# Fitting a minibinder to an avidin family protein

The binder covers a stretch of β-strands and adjoining loops on an avidin family protein from Rhodobacterales. This surface mixes small polar side chains with hydrophobic and acidic ones.

Target sequence: MNLPTIKAALAVIACLGLWTLDATAEGPTSTQWEAETHDPDRFAGSVIVTEDGDARTLSYSFVFDSQILSTNHLKPATLEALGAACWRANVTGDFLQGVAETMEVQFCERDDHAYWTLLDGRGGAVRLPNWVRFAQ

Starting minibinder, 64 residues: MRLLSKGKYRDKDGNIWFIQVLKLRDTDKVVLMMFNLTTGESSIEVVKEKDADAYLKKHFELIQ

In silico complex, binder last:
Amino acid sequence: MNLPTIKAALAVIACLGLWTLDATAEGPTSTQWEAETHDPDRFAGSVIVTEDGDARTLSYSFVFDSQILSTNHLKPATLEALGAACWRANVTGDFLQGVAETMEVQFCERDDHAYWTLLDGRGGAVRLPNWVRFAQ
Amino acid sequence: MRLLSKGKYRDKDGNIWFIQVLKLRDTDKVVLMMFNLTTGESSIEVVKEKDADAYLKKHFELIQ
């Protein structure tokens, strides 16, 4: 009995499985949401929603007044479903000063727009927007 | 600010990034809003506009 033949058969199955899975498998998908603003010279922002199996996460970056920067630098926020195409996430505010404060955001998708709302409205204190409408 | 470009990039570790380049009005600078789609990490870099292409080529390979 030749064990190399068995290993070769398993390797062929794995290669065919990888080829087939890569062609039809669902990997992580991302949706890019860009902030709408009446003053693009002073505000810009993006949210990336990533879906990977059952996991849904949110990454963000915001620029205020050309100098104030806010991003989820360390880890994306986990989106927990609230129903009706709304999710809740905990995001961390001002990481640049070494002091982080966690805020709760609601993120809702409505057709080709999305909405970011900080639930306690303290975005100015943590360098996050209180409310943003996004387009895809 | 004005969006100058956006695209997907691969870094040297094989991670896939989405990067937007925004011009800061009345300056010689751009903001690179960089999202690591592989890990979910994000960062912001501010560089001179003339140095943006060199920065991107140093760390990334454009794929889309």
């Amino acid at each position: 009995m030749n064990l190399p033949t068995i290993k070769a058969a398993l390797a062929v199955i794995a290669c065919l499985g990888l080829w087939t899975l890569d062609a039809t498998a669902e990997g992580p998908t991302s949706t890019q949401w860009e902030a709408e603003t009446h003053d693009p010279d002073r505000f810009a922002g993006s949210v990336i929603v990533t879906e990977d199996g059952d996991a849904r996460t949110l990454s963000y970056s915001f620029v205020f007044d050309s100098q104030i920067l806010s991003t989820n630098h360390l880890k994306p926020a986990t989106l927990e479903a609230l129903g009706a195409a709304c999710w809740r996430a905990n995001v961390t505010g001002d990481f640049l000063q070494g002091v982080a404060e966690t805020m709760e955001v609601q993120f809702c998708e409505r057709d080709d727009h999305a909405y970011w709302t900080l639930l306690d409205g303290r975005g100015g204190a943590v360098r996050l927007p209180n409310w943003v409408r996004f387009a895809q | 600010m004005r969006l100058l470009s956006k695209g997907k990039y691969r870094d040297k570790d094989g991670n896939i990034w989405f990067i937007q380049v925004l011009k800061l009005r009345d300056t010689d600078k751009v903001v690179l809003m960089m999202f690591n789609l592989t890990t979910g990490e994000s960062s912001i870099e501010v560089v001179k506009e003339k140095d943006a292409d060199a920065y991107l080529k140093k760390h990334f390979e454009l794929i889309q």

All structures and binding effects described here are computed, not measured. Every swap is made in the binder, on the best design so far, and is judged against that design.

## 1. Gly40Leu

Problem: The backbone of Gly40, in binder strand 4, hydrogen-bonds to target Ser59 and Asn72. What does leucine do here?

Solution: Predicted binding is far weaker, and no reliable pose emerges. The position may need glycine's small size or backbone freedom.

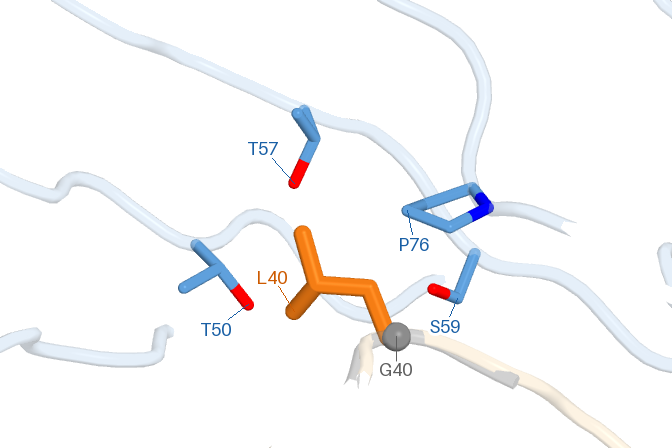
Gly40Leu laid onto the earlier pose near target Ser59 and Pro76, with the old residue gray, the new one orange and target residues blue. The close-ups each come from a single predicted structure, whose polar contacts are dashed; a bond that most other predictions lack is treated as absent in the text.

## 2. Phe35Met

Problem: Phe35, in strand 3, rests against target Ser46, Ile48, Ser59, Tyr60 and Ser61. How does methionine compare?

Solution: The design ranks far lower and cannot be placed confidently. A flexible chain probably covers this patch less well than a flat ring.

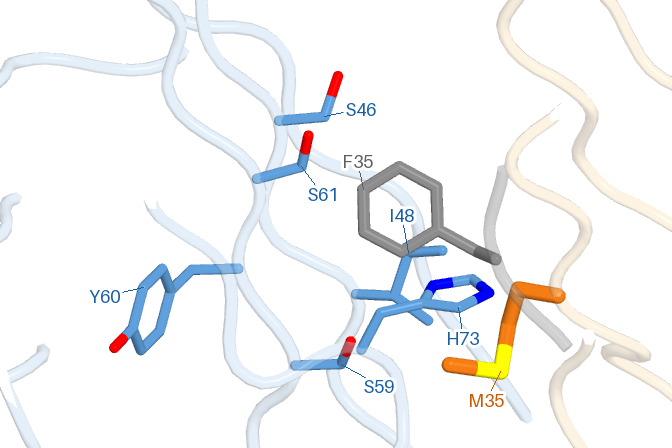
Phe35Met beside target Ser46, Ile48 and Tyr60.

## 3. Arg25Lys

Problem: Arg25, in a binder loop, lies against target Asp41 and forms a salt bridge with it. What happens with lysine?

Solution: Predicted affinity increases greatly, and Lys25 is carried forward. It makes the same contacts, while binder Met1 loses a backbone hydrogen bond to target Asp41. These contacts do not explain the gain.

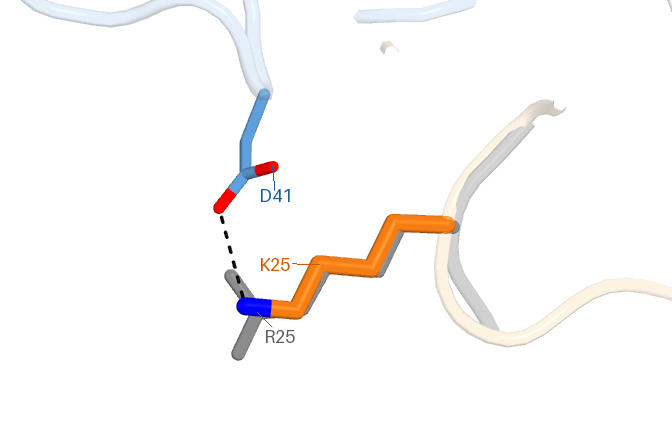
Arg25Lys beside target Asp41.

## 4. Met1Pro

Problem: Met1, at the binder's tip, shares a backbone hydrogen bond with target Pro40 and touches Phe43, Ala44 and Val63. How does proline fare?

Solution: The swap is predicted to impair binding severely. Proline keeps the packing and adds target Arg42, but the hydrogen bond disappears, perhaps because the ring constrains the backbone.

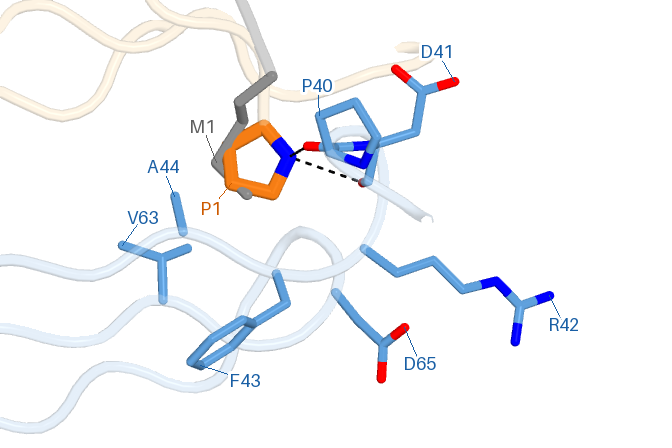
Met1Pro near target Pro40, Arg42, Phe43 and Val63.

## 5. Ser42His

Problem: In the best design so far, Ser42 of strand 4 only grazes target Tyr60, Ser61, Asn72 and His73. What does histidine change?

Solution: The design ranks far lower, with no dependable pose. Despite serine's light contact, there may be no room for a ring.

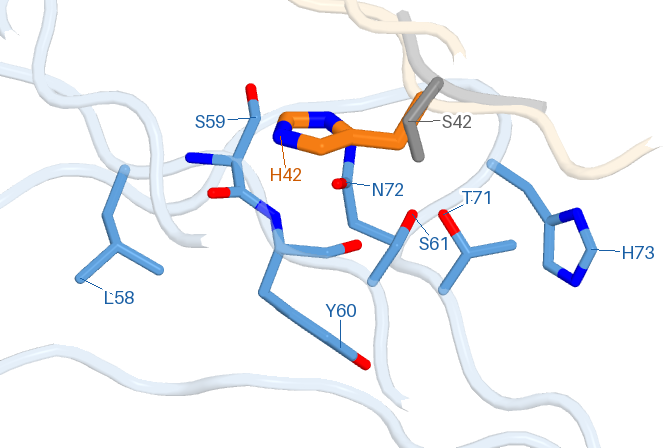
Ser42His laid onto the earlier pose near target Tyr60, Ser61, Asn72 and His73.

## 6. Met1Leu

Problem: Binder Met1 hydrogen-bonds to the backbone of target Pro40 and sits against Phe43, Ala44 and Val63. What if it becomes leucine?

Solution: Predicted affinity decreases. Yet leucine keeps these contacts and adds a backbone bond with target Asp41 and packing against Arg42, while binder Leu24 reaches target Ile68. Methionine's unbranched chain may simply fit better.

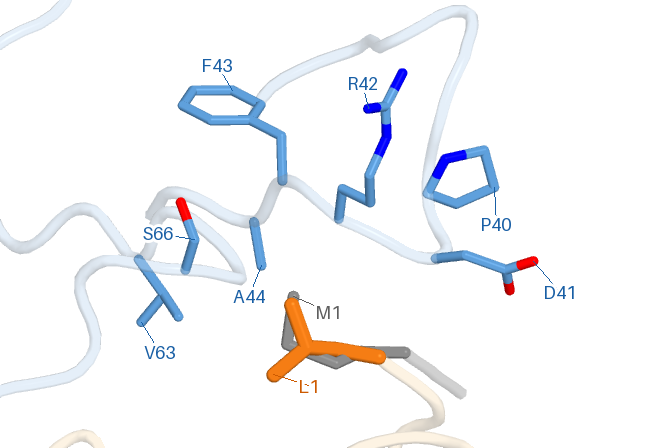
Met1Leu near target Pro40, Asp41, Phe43 and Val63.

## 7. Met33Tyr

Problem: Met33, in strand 3, contacts target Ala44, Ser61 and Val63. What is the effect of tyrosine?

Solution: The swap is predicted to destabilize the complex greatly, leaving the binder's placement uncertain. A rigid ring probably cannot settle where methionine bends to fit.

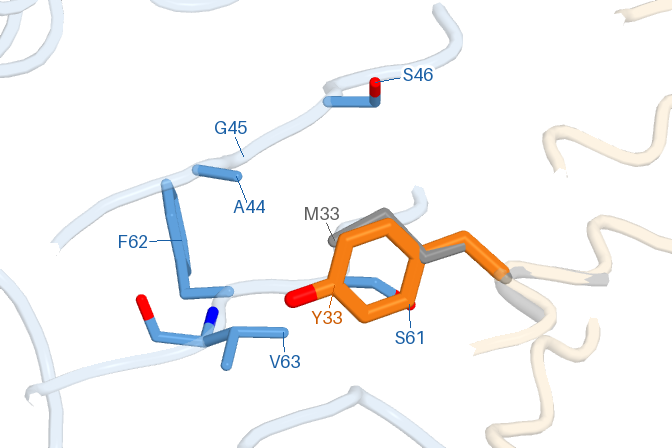
Met33Tyr laid onto the earlier pose near target Ala44, Ser61 and Val63.

## 8. Lys6Pro

Problem: Lys6, in strand 1, now just brushes target Gln32. How does the design respond to proline?

Solution: It ranks far lower, and no trustworthy pose is found. Proline removes a backbone hydrogen-bond donor, so it may disrupt the binder's own sheet.

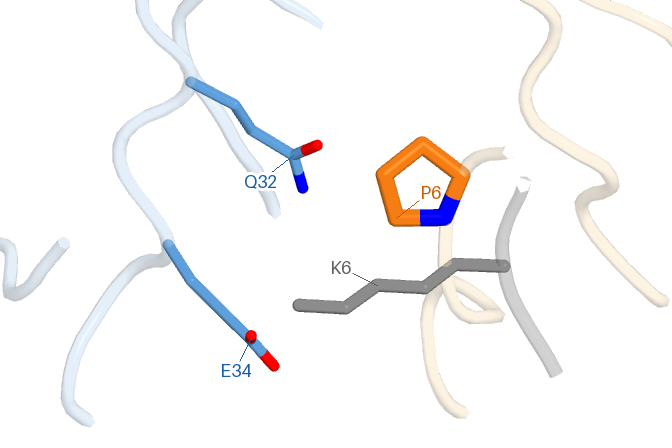
Lys6Pro near target Gln32 and Glu34.

## 9. Gln20Lys

Problem: Gln20, in strand 2, hydrogen-bonds to target Glu34 and Ser46. What follows when lysine replaces it?

Solution: The swap is predicted to improve binding and is kept alongside Lys25. Lys20 forms a salt bridge with Glu34 while retaining the Ser46 bond, so charge pairing is the likely benefit. Target Val63 also trades contact with binder Met33 for binder Ile44.

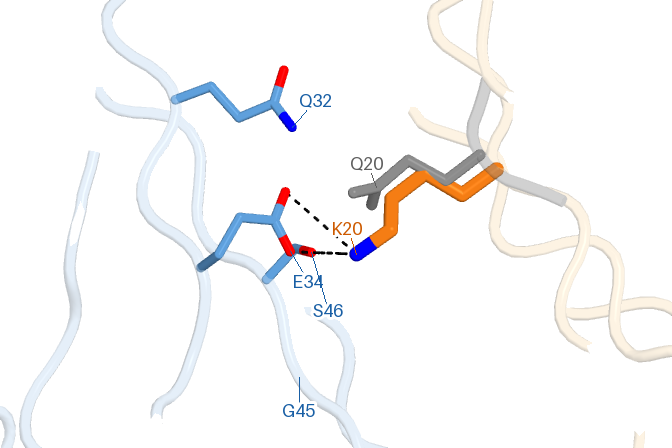
Gln20Lys beside target Glu34 and Ser46.

## 10. Ile44His

Problem: Ile44, in strand 4, leans on target Val63 and Asn72, and its backbone hydrogen-bonds with the latter. How does histidine compare?

Solution: Predicted binding is weaker. His44 hydrogen-bonds to Asn72 and touches target Ile68, but loses Val63 and the backbone pairing with Asn72, which may explain the drop. Elsewhere, binder Phe18 gains contact with target Ile48, and target His73 trades a bond with binder Ser43 for one with Ser42.

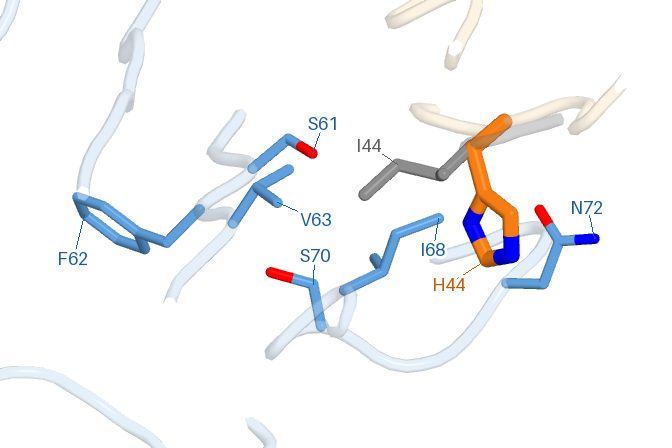
Ile44His among target Val63, Ile68 and Asn72.

## 11. Lys20Arg

Problem: Binder Lys20 pairs with target Glu34 and hydrogen-bonds to Ser46. What does arginine do?

Solution: Predicted affinity decreases. Arginine lies against Glu34 and keeps the salt bridge, but loses the Ser46 bond. Lysine seems better shaped to serve both partners.

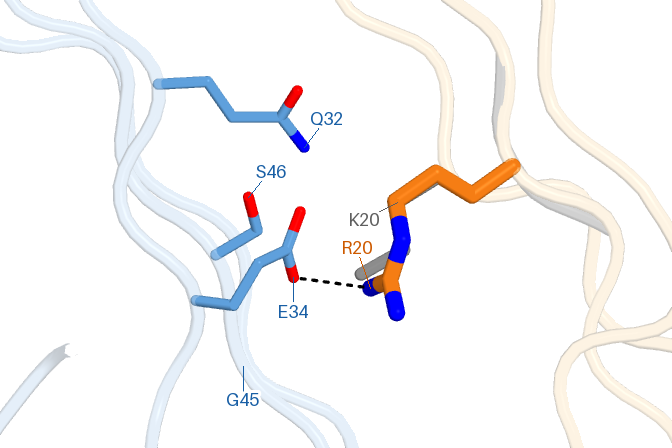
Lys20Arg beside target Glu34 and Ser46.

## 12. Lys25His

Problem: Binder Lys25 forms a salt bridge with target Asp41. How does histidine fare in this loop?

Solution: The design ranks lower. Histidine scarcely reaches Asp41, although binder Met33 regains target Val63. Being shorter and mostly neutral, histidine probably cannot sustain the charge pair.

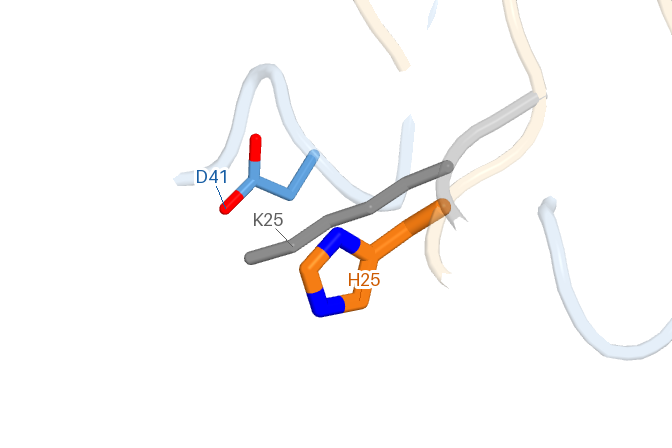
Lys25His beside target Asp41.

## 13. Phe18Arg

Problem: Phe18, in strand 2, rests on target Gln32. What happens with arginine?

Solution: Predicted binding is much weaker. Arginine keeps that contact and adds a hydrogen bond to Gln32. However, target Val63 loses binder Val31 and Ile44 while gaining Met33, and binder Ser43 loses its bond to target His73. The aromatic ring may help seat the wider interface.

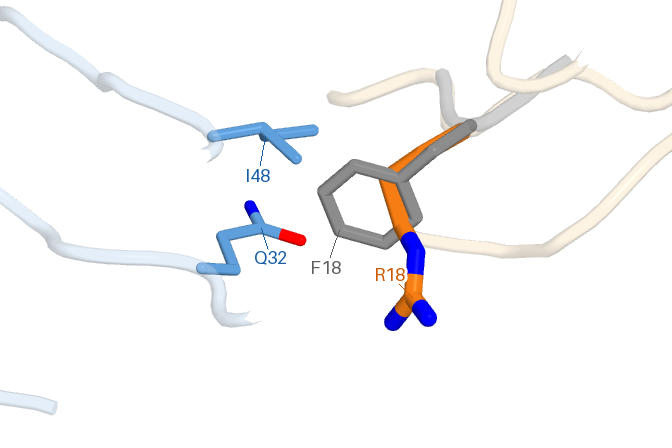
Phe18Arg near target Gln32 and Ile48.

## 14. Leu24His

Problem: Leu24, in a binder loop, touches target Ser66. What is the effect of histidine?

Solution: Predicted affinity is essentially unchanged, and Leu24 stays. Histidine hydrogen-bonds to target Asp65, but binder Met1 loses target Phe43 and Ala44, and binder Val31 loses target Val63. The changes may cancel out.

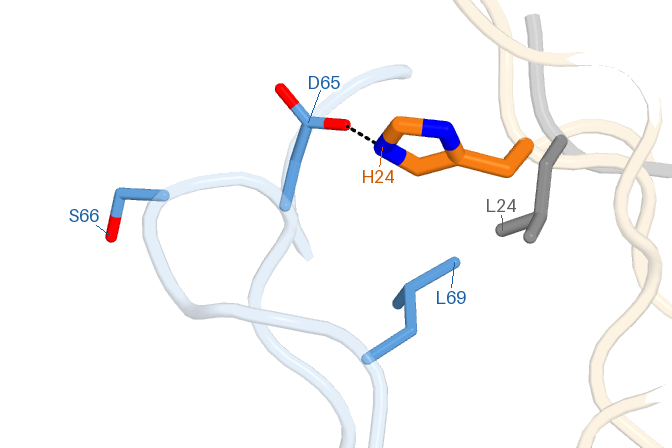
Leu24His near target Asp65 and Ser66.

## 15. Phe35Tyr

Problem: Binder Phe35 covers target Ser46, Ile48 and Ser59 through Ser61. What does adding a hydroxyl do?

Solution: The swap is predicted to impair binding sharply, and no convincing pose remains. The hydroxyl may crowd the patch or be buried without a partner.

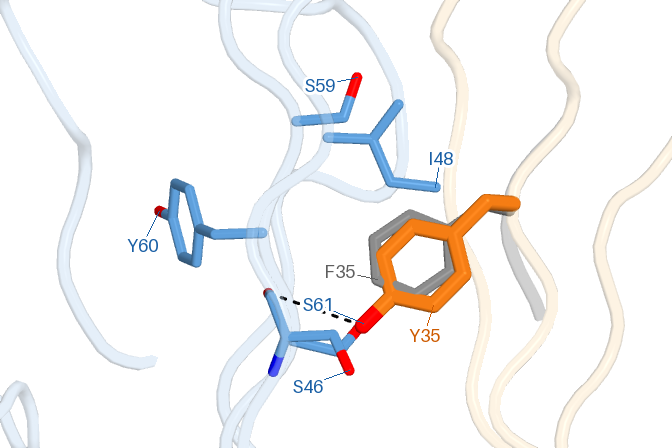
Phe35Tyr beside target Ser46, Ile48 and Tyr60.

## 16. Ser42Trp

Problem: Binder Ser42 now hydrogen-bonds to the backbones of target Tyr60 and Leu74. How does tryptophan compare?

Solution: The design ranks far lower and has no reliable placement. As with histidine here, bulk probably keeps the binder and target strands apart.

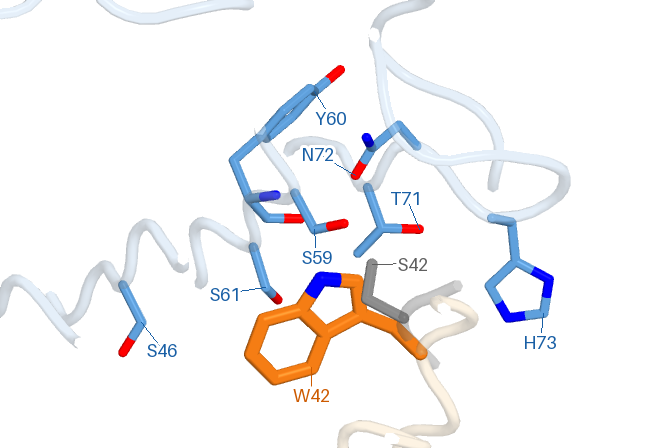
Ser42Trp near target Tyr60, Ser61, Asn72 and His73.

## The resulting design

The best design overall is design 9, Gln20Lys+Arg25Lys, whose predicted binding is far stronger than that of the start.

Final sequence: MRLLSKGKYRDKDGNIWFIKVLKLKDTDKVVLMMFNLTTGESSIEVVKEKDADAYLKKHFELIQ

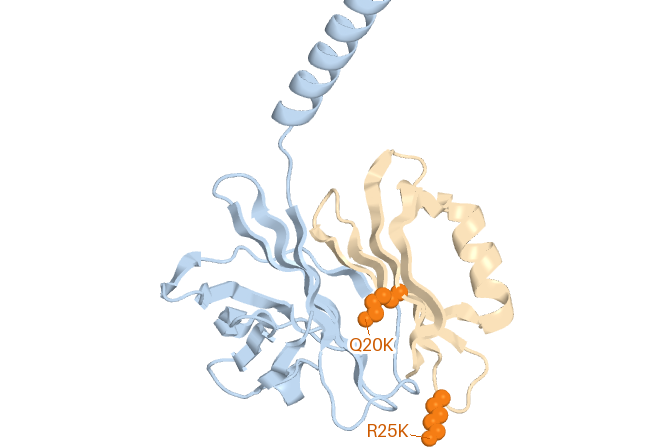
The final complex, with the target pale blue, the binder pale orange and the Gln20Lys+Arg25Lys side chains as orange spheres.

## What this target wants from a binder

The predictions favor lysines facing two target acids: binder Lys20 at Glu34 and Ser46, and binder Lys25 at Asp41. Charge alone seems insufficient, since arginine ranks lower at both positions.

For packing, they favor aromatic Phe35 over the target patch around Ile48 and Tyr60, Phe18 against target Gln32, flexible Met33 at target Ser61, and hydrophobic Met1 and Ile44 around target Val63. In binder strand 4, they favor small Gly40 and Ser42, which hydrogen-bond to the target's strands. Binder position 24 accepts leucine or histidine about equally.

The predictions argue against bulk at binder positions 33, 40 and 42, proline at 1 or 6, arginine at 18, histidine at 25 or 44, and even modest changes to Phe35. An added hydrogen bond does not by itself mean stronger predicted binding.